Student: The target is a Bacteroidota thioredoxin: MSQKFQELINSERPVLIDFFATWCQPCKVQSSVLTSVKENVGEKARIVKIDVDQFPAIAAEYGVRGVPTLAIFKNGQLLWKESGVHDVNTLTNLLNQHA

The starting binder is a nanobody: QVQLVESGGGLVQPGGSLRLSCAASGFTFSKYAMNWVRQPPGKGLEWVSGISSDGSFKTYADSVEGRFTIIRDNDKKMVYLQMTSLKTEDTAVYYCAKDSDSYSDFIVGFSLRGSEGQGTQVTVSS

Folding the sequences together gives this model.
Amino acid sequence: MSQKFQELINSERPVLIDFFATWCQPCKVQSSVLTSVKENVGEKARIVKIDVDQFPAIAAEYGVRGVPTLAIFKNGQLLWKESGVHDVNTLTNLLNQHA
Amino acid sequence: QVQLVESGGGLVQPGGSLRLSCAASGFTFSKYAMNWVRQPPGKGLEWVSGISSDGSFKTYADSVEGRFTIIRDNDKKMVYLQMTSLKTEDTAVYYCAKDSDSYSDFIVGFSLRGSEGQGTQVTVSS
Repeated sequence: MSQKFQELINSERPVLIDFFATWCQPCKVQSSVLTSVKENVGEKARIVKIDVDQFPAIAAEYGVRGVPTLAIFKNGQLLWKESGVHDVNTLTNLLNQHA
Repeated sequence: QVQLVESGGGLVQPGGSLRLSCAASGFTFSKYAMNWVRQPPGKGLEWVSGISSDGSFKTYADSVEGRFTIIRDNDKKMVYLQMTSLKTEDTAVYYCAKDSDSYSDFIVGFSLRGSEGQGTQVTVSS
């Protein structure tokens, strides 16, 4: 599993990781935002969801202490990580900045 | 309106093989990652395998890696699970599941939430 995660983040396009849990109500608010973000960035970026209850080792490796937490990777490197709900403009600008 | 219909389960001996099928309708199949999830007798749900919307990336639980293969056919709106070297521990009801969100290009891990079929029983017994 860890090998497959490294393949996902080892992309020349920015990859936004959505660390979530099924019991997390703020994660639903973040999902609505991410729908708009994907419409804005299209194929310039990838968005990937990770269920932290099913893959706690990946979450722990990157210091994910709560959900939602978003992280942006490019070429295998962590570029940005923040917990909480973030808005459409913030996320779109971050992805375009690294695109 | 979303429908997922699993089939292909049955009774097999240890070491045997089965191929599960999942027929999808009622949504734009090619936009969603798909998963197989199973429920062993008297236990909770266990994620088995996932496949990205275009089929280019596949993931497996450690317990099935090397023995199971997930496949999708976007033209036919089908997901398959090819199972080989079956063990008694693989006995479960198997469900095909769709992620509820369309923004993700892939999902790693999944539990049943909202859109899954009736399941298909796999029994591995000597």

How does it sit?

Tutor: Every structure and outcome here is computed, with nothing measured. Numbering is sequential along each chain, without an antibody scheme.

The binder's long third loop lies along a target strand, where binder D105, F106 and V108 make backbone hydrogen bonds with target I47, K49 and D51. Binder D99 and D101 form salt bridges with target K49, as does D105 with target K38. Binder Y103 hydrogen-bonds to target D18 and rests against the helix bearing S31, L34 and T35. Outside the loop, binder W47 covers target M1 and F55, and binder F57 meets target K4 and L8.

Student: Where does the binder's S104M/G109M variant stand relative to the start?

Tutor: Behind it in predicted binding. Binder S104 rests on target K49, while G109 grazes target D51, Q54 and F55. Two methionines may crowd the loop, but the design has no reliable placement to confirm that.

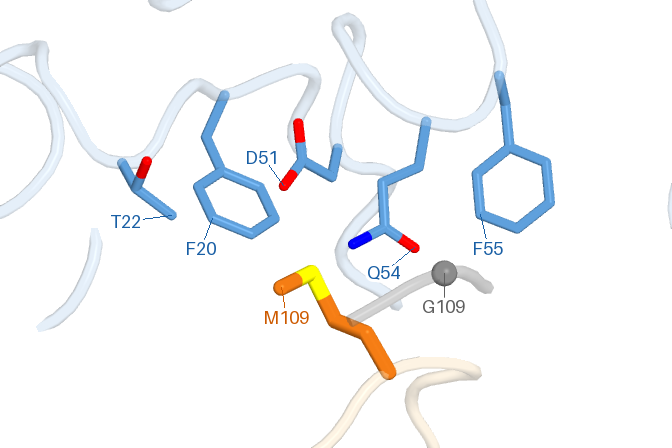
G109M near target D51, Q54 and F55, with the old side chain gray, the new one orange and target residues blue. Each close-up shows one of several predicted models, with close polar atoms joined by dashes; the description keeps to bonds found in a majority of the models.

Student: Does D105F favour or disfavour binding?

Tutor: It is predicted to disfavour binding. The new pose is uncertain, but phenylalanine cannot replace the aspartate's salt bridge to target K38, a likely cost.

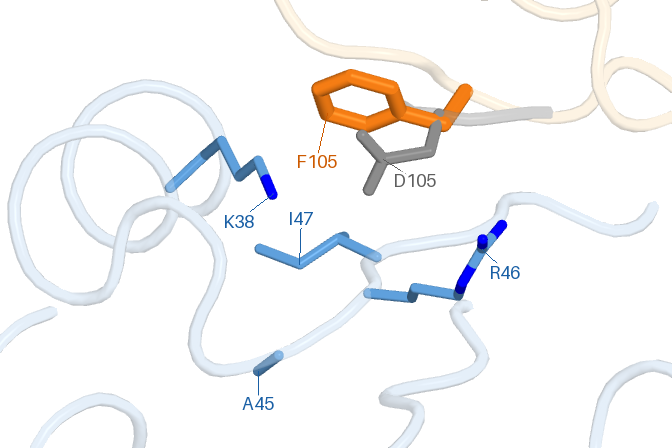
D105F near target K38, R46 and I47.

Student: Before I order F106L/V108L, does it hurt binding?

Tutor: No, it is predicted to help, and it becomes the running best. Both leucines keep the backbone hydrogen bonds. L106 still touches target V48 but leaves L8, while L108 covers target I50 and F55 as valine does. Binder Y103, D105 and F110 gain packing against target K38, R46 and Q54 respectively. The loop may settle better, though neither edit can take sole credit.

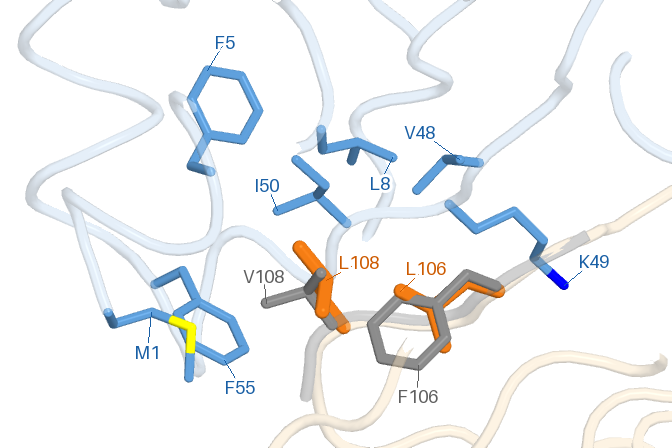
F106L/V108L among target L8, V48, I50 and F55.

Student: Verdict on S102K/L108V?

Tutor: Detrimental, as modelled. Binder S102 only brushes target T35, and restoring valine shortens the side chain facing target I50 and F55. With no dependable pose, the added charge and the smaller side chain are both suspects.

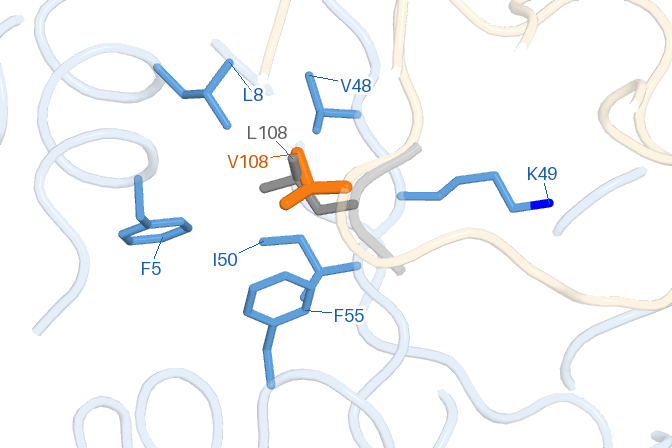
L108V near target I50 and F55.

Student: Where does D99E/R113I stand against the running best?

Tutor: Behind it, by prediction. E99 keeps the salt bridge to target K49, and I113 removes a positive charge near that lysine while making no stable contact itself. Those contacts do not explain the decline.

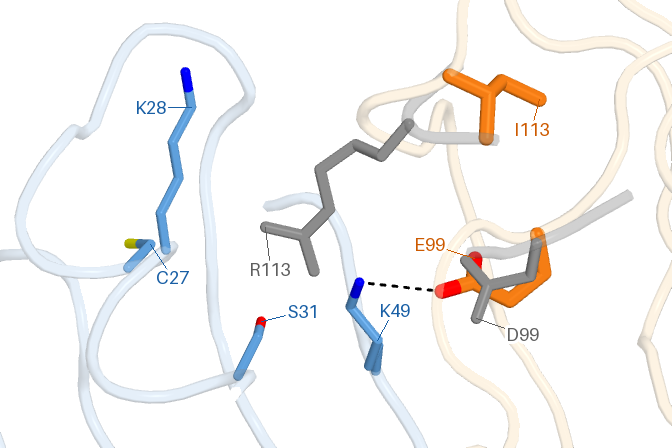
D99E/R113I near target K28, S31 and K49.

Student: Is S111D favourable or unfavourable for binding?

Tutor: Neither, computationally, so the running best stays. Neither serine nor aspartate here engages the target consistently.

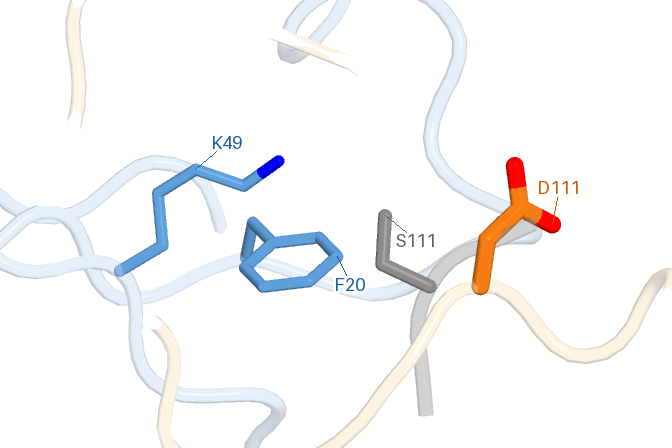
S111D with target F20 and K49.

Student: Would ordering Y103D cost me binding?

Tutor: Yes, predicted binding suffers. The tyrosine hydrogen-bonds to target D18 and S31 and nestles between the target's helix and strand. Aspartate probably cannot fill that space and may repel D18, though its placement is unresolved.

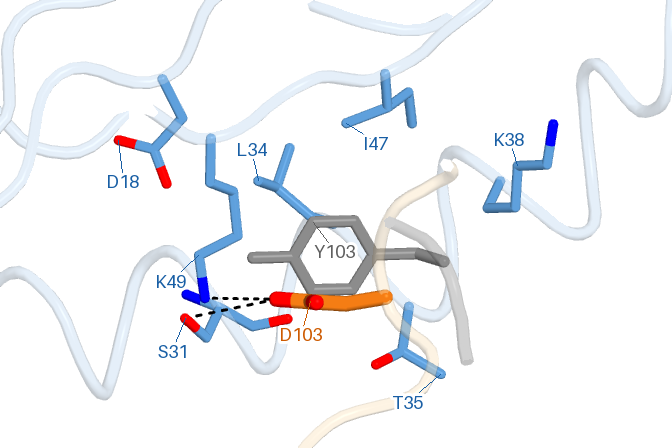
Y103D among target D18, S31, L34 and I47.

Student: Your verdict on D105W?

Tutor: Strongly detrimental in the prediction. No trustworthy pose emerges. As with phenylalanine, an aromatic ring replaces the acid paired with target K38, suggesting that bulk cannot substitute for charge here.

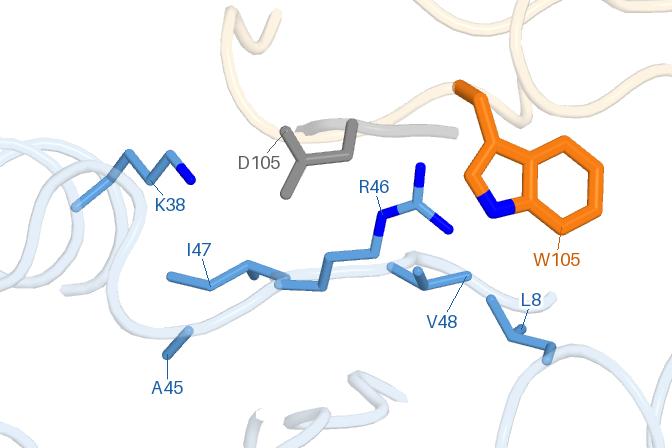
D105W laid onto the earlier pose, near target K38, R46 and I47.

Student: How does Y103R/L106T compare with the running best?

Tutor: It is predicted to fall far behind. Arginine replaces the ring against target L34 and I47, and threonine offers target V48 less hydrophobic surface. Either could matter, but the new contacts are uncertain.

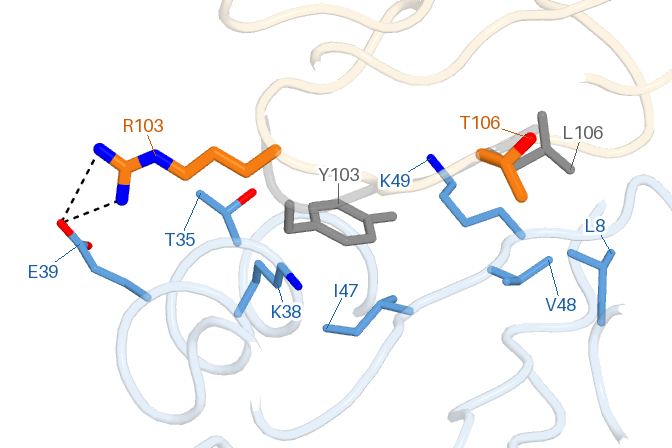
Y103R/L106T near target T35, K38, I47 and V48.

Student: Does K58Y/S104W favour binding or work against it?

Tutor: It strongly disfavours modelled binding. Binder K58 only skims target K4, whereas S104 lies against target K49. The pose is unresolved, but this result and the earlier methionine design hint at limited room at 104; neither isolates that position.

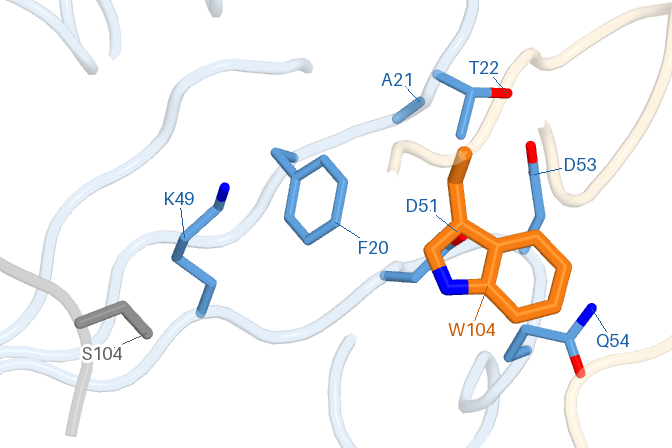
S104W laid onto the earlier pose, near target F20, K49 and D51.

Student: Before S56Y/D105W goes on the order sheet, does it hurt?

Tutor: Yes, binding is expected to suffer greatly. It removes the serine that hydrogen-bonds to target R46 and the acid paired with target K38, leaving no clear pose. D105W alone already causes a large drop, so the effect of S56Y is unknown.

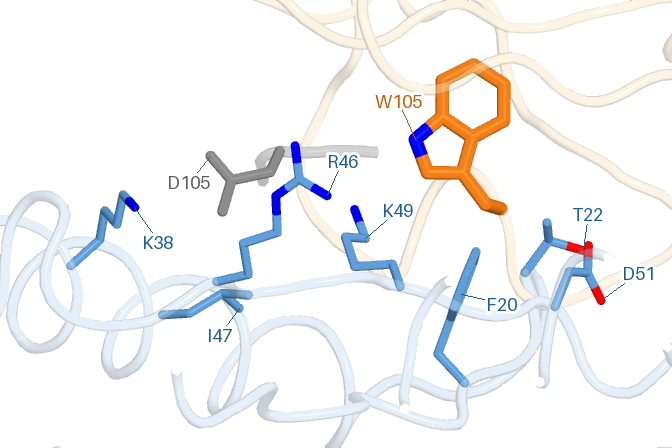
D105W laid onto the earlier pose, with target K38, R46 and I47.

Student: Verdict on I107Y?

Tutor: Highly beneficial, as computed, and it joins the running best. Like isoleucine, tyrosine lies against target F20 and K49; its ring may better suit the phenyl ring and the lysine's hydrocarbon stem. Elsewhere, binder F57 gains contact with target E7, while binder D105 comes near the like-charged target E43.

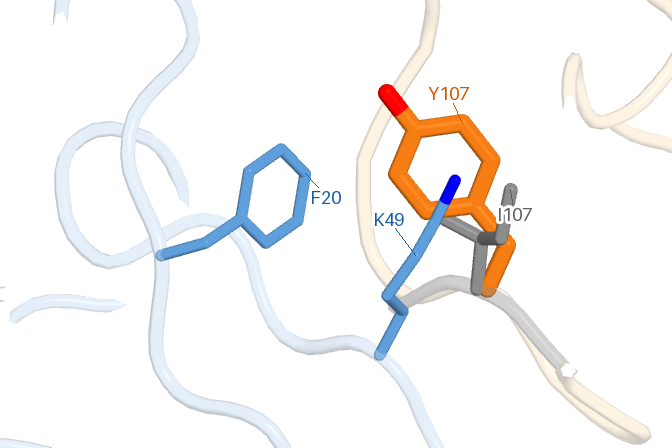
I107Y beside target F20 and K49.

Student: Where does L112R stand relative to that design?

Tutor: Behind it in predicted binding. Neither residue has a lasting target contact, and binder D105 is no longer close to target E43, which should if anything help. The contacts leave this unexplained.

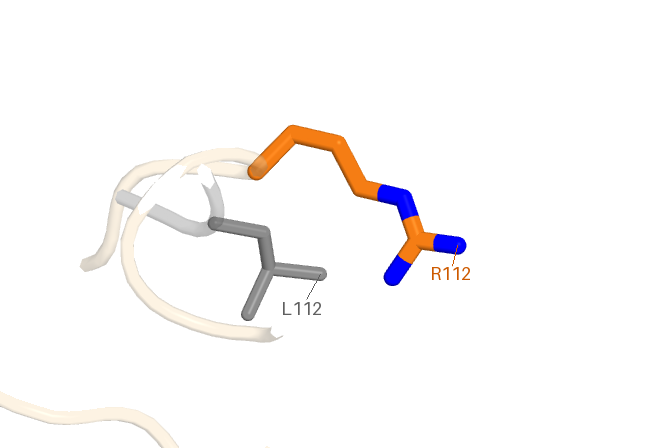
L112R, with no target residue close enough to draw.

Student: Does S56D/L106F favour or disfavour binding?

Tutor: It is predicted to disfavour it heavily. Binder position 56 only grazes target R46 either way. F106 keeps the backbone bond to target K49 and contact with V48, but loses target L8, which leucine reaches in the running best. Binder T59 and E65 gain contacts with target K4, and binder F110 a backbone hydrogen bond to target Q54, so the size of the drop has no clear explanation.

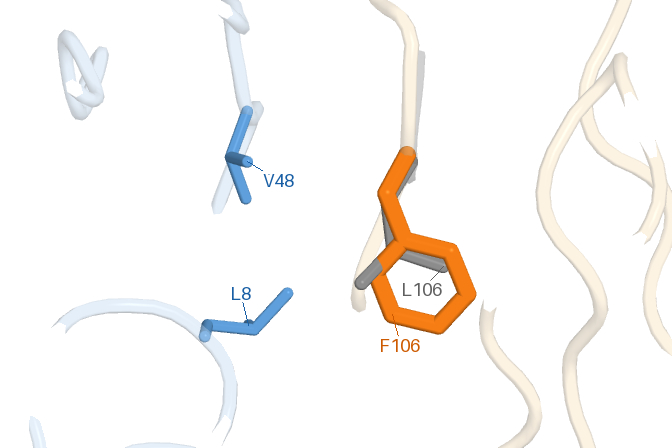
L106F beside target L8 and V48.

Student: If I order Y107K, does binding suffer?

Tutor: Yes, severely, according to the prediction. Lysine still touches target F20 and K49, but puts a positive charge beside K49, and binder F57 loses target E7. Repulsion and loss of the ring are plausible causes.

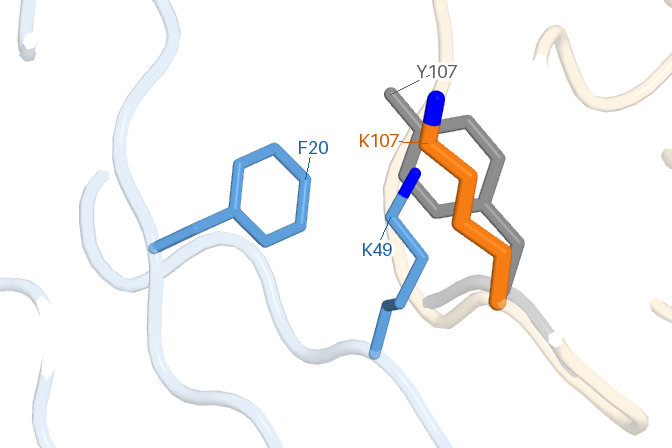
Y107K beside target F20 and K49.

Student: What is the verdict on D101S/Y103R?

Tutor: Strongly detrimental, as modelled. It removes a salt bridge to target K49 along with the tyrosine that bonds to target D18 and S31. Both losses may contribute, but the design cannot be placed reliably.

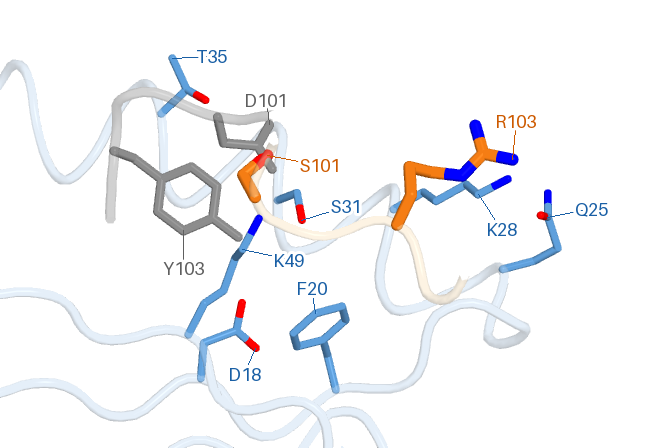
D101S/Y103R laid onto the earlier pose, near target D18, S31 and K49.

Student: Where does D101L/L108V stand against the running best?

Tutor: Far behind, by prediction. Leucine cannot pair with the charge of target K49, and valine has less reach toward target I50 and F55. The pose is uncertain, and neither edit is tested alone.

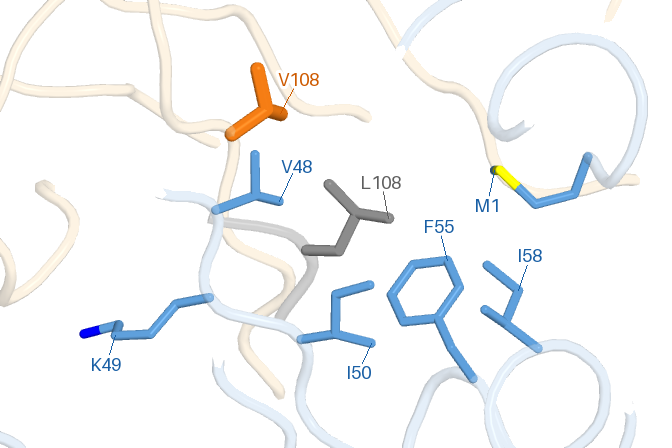
L108V laid onto the earlier pose, near target I50 and F55.

Student: Does S53T/K58T favour or disfavour binding?

Tutor: It strongly favours predicted binding and becomes the running best. Binder position 53 has no persistent target contact before or after, and 58 only brushes target K4 either way. Removing a positive charge near K4 might help, but the contacts do not account for so large a gain or separate the edits.

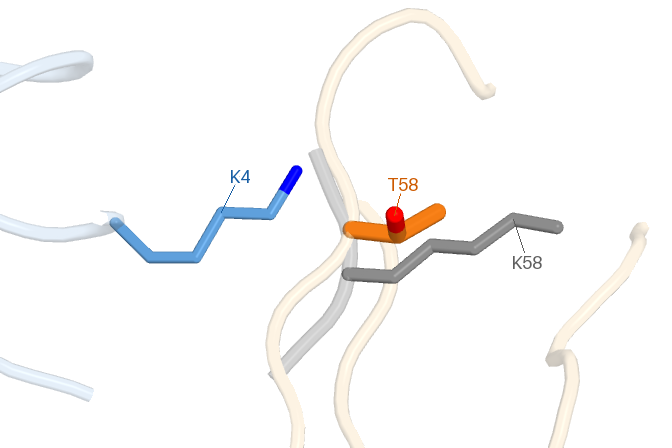
K58T near target K4.

Student: Which design is best overall?

Tutor: The one carrying S53T/K58T/F106L/I107Y/V108L, with a confidently modelled interface and predicted binding far better than the start: QVQLVESGGGLVQPGGSLRLSCAASGFTFSKYAMNWVRQPPGKGLEWVSGISTDGSFTTYADSVEGRFTIIRDNDKKMVYLQMTSLKTEDTAVYYCAKDSDSYSDLYLGFSLRGSEGQGTQVTVSS

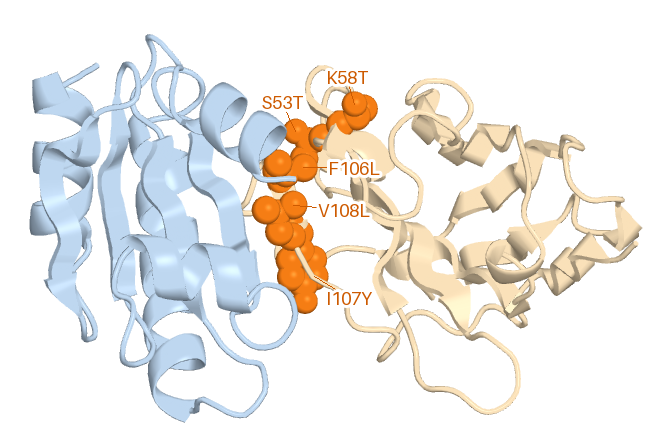
The final complex, with the target pale blue, the binder pale orange and side chains that differ from the start as orange spheres.

Student: What does this target want from a binder?

Tutor: The predictions favour a loop whose backbone pairs with target I47, K49 and D51. Along it, they prefer tyrosine at binder 107 against target F20 and K49, and leucines at 106 and 108, judged as a pair, over target L8, V48, I50 and F55. They favour keeping binder Y103 between helix and strand, D105 beside target K38, and probably the aspartates at 99 and 101 around target K49. Binder W47 and F57 supply aromatic packing, though neither is varied, and threonines at 53 and 58 help together.

They argue against positive charge at binder 107 or 112, aromatic rings at 105, charged replacements for Y103 and, less certainly, bulk at 104.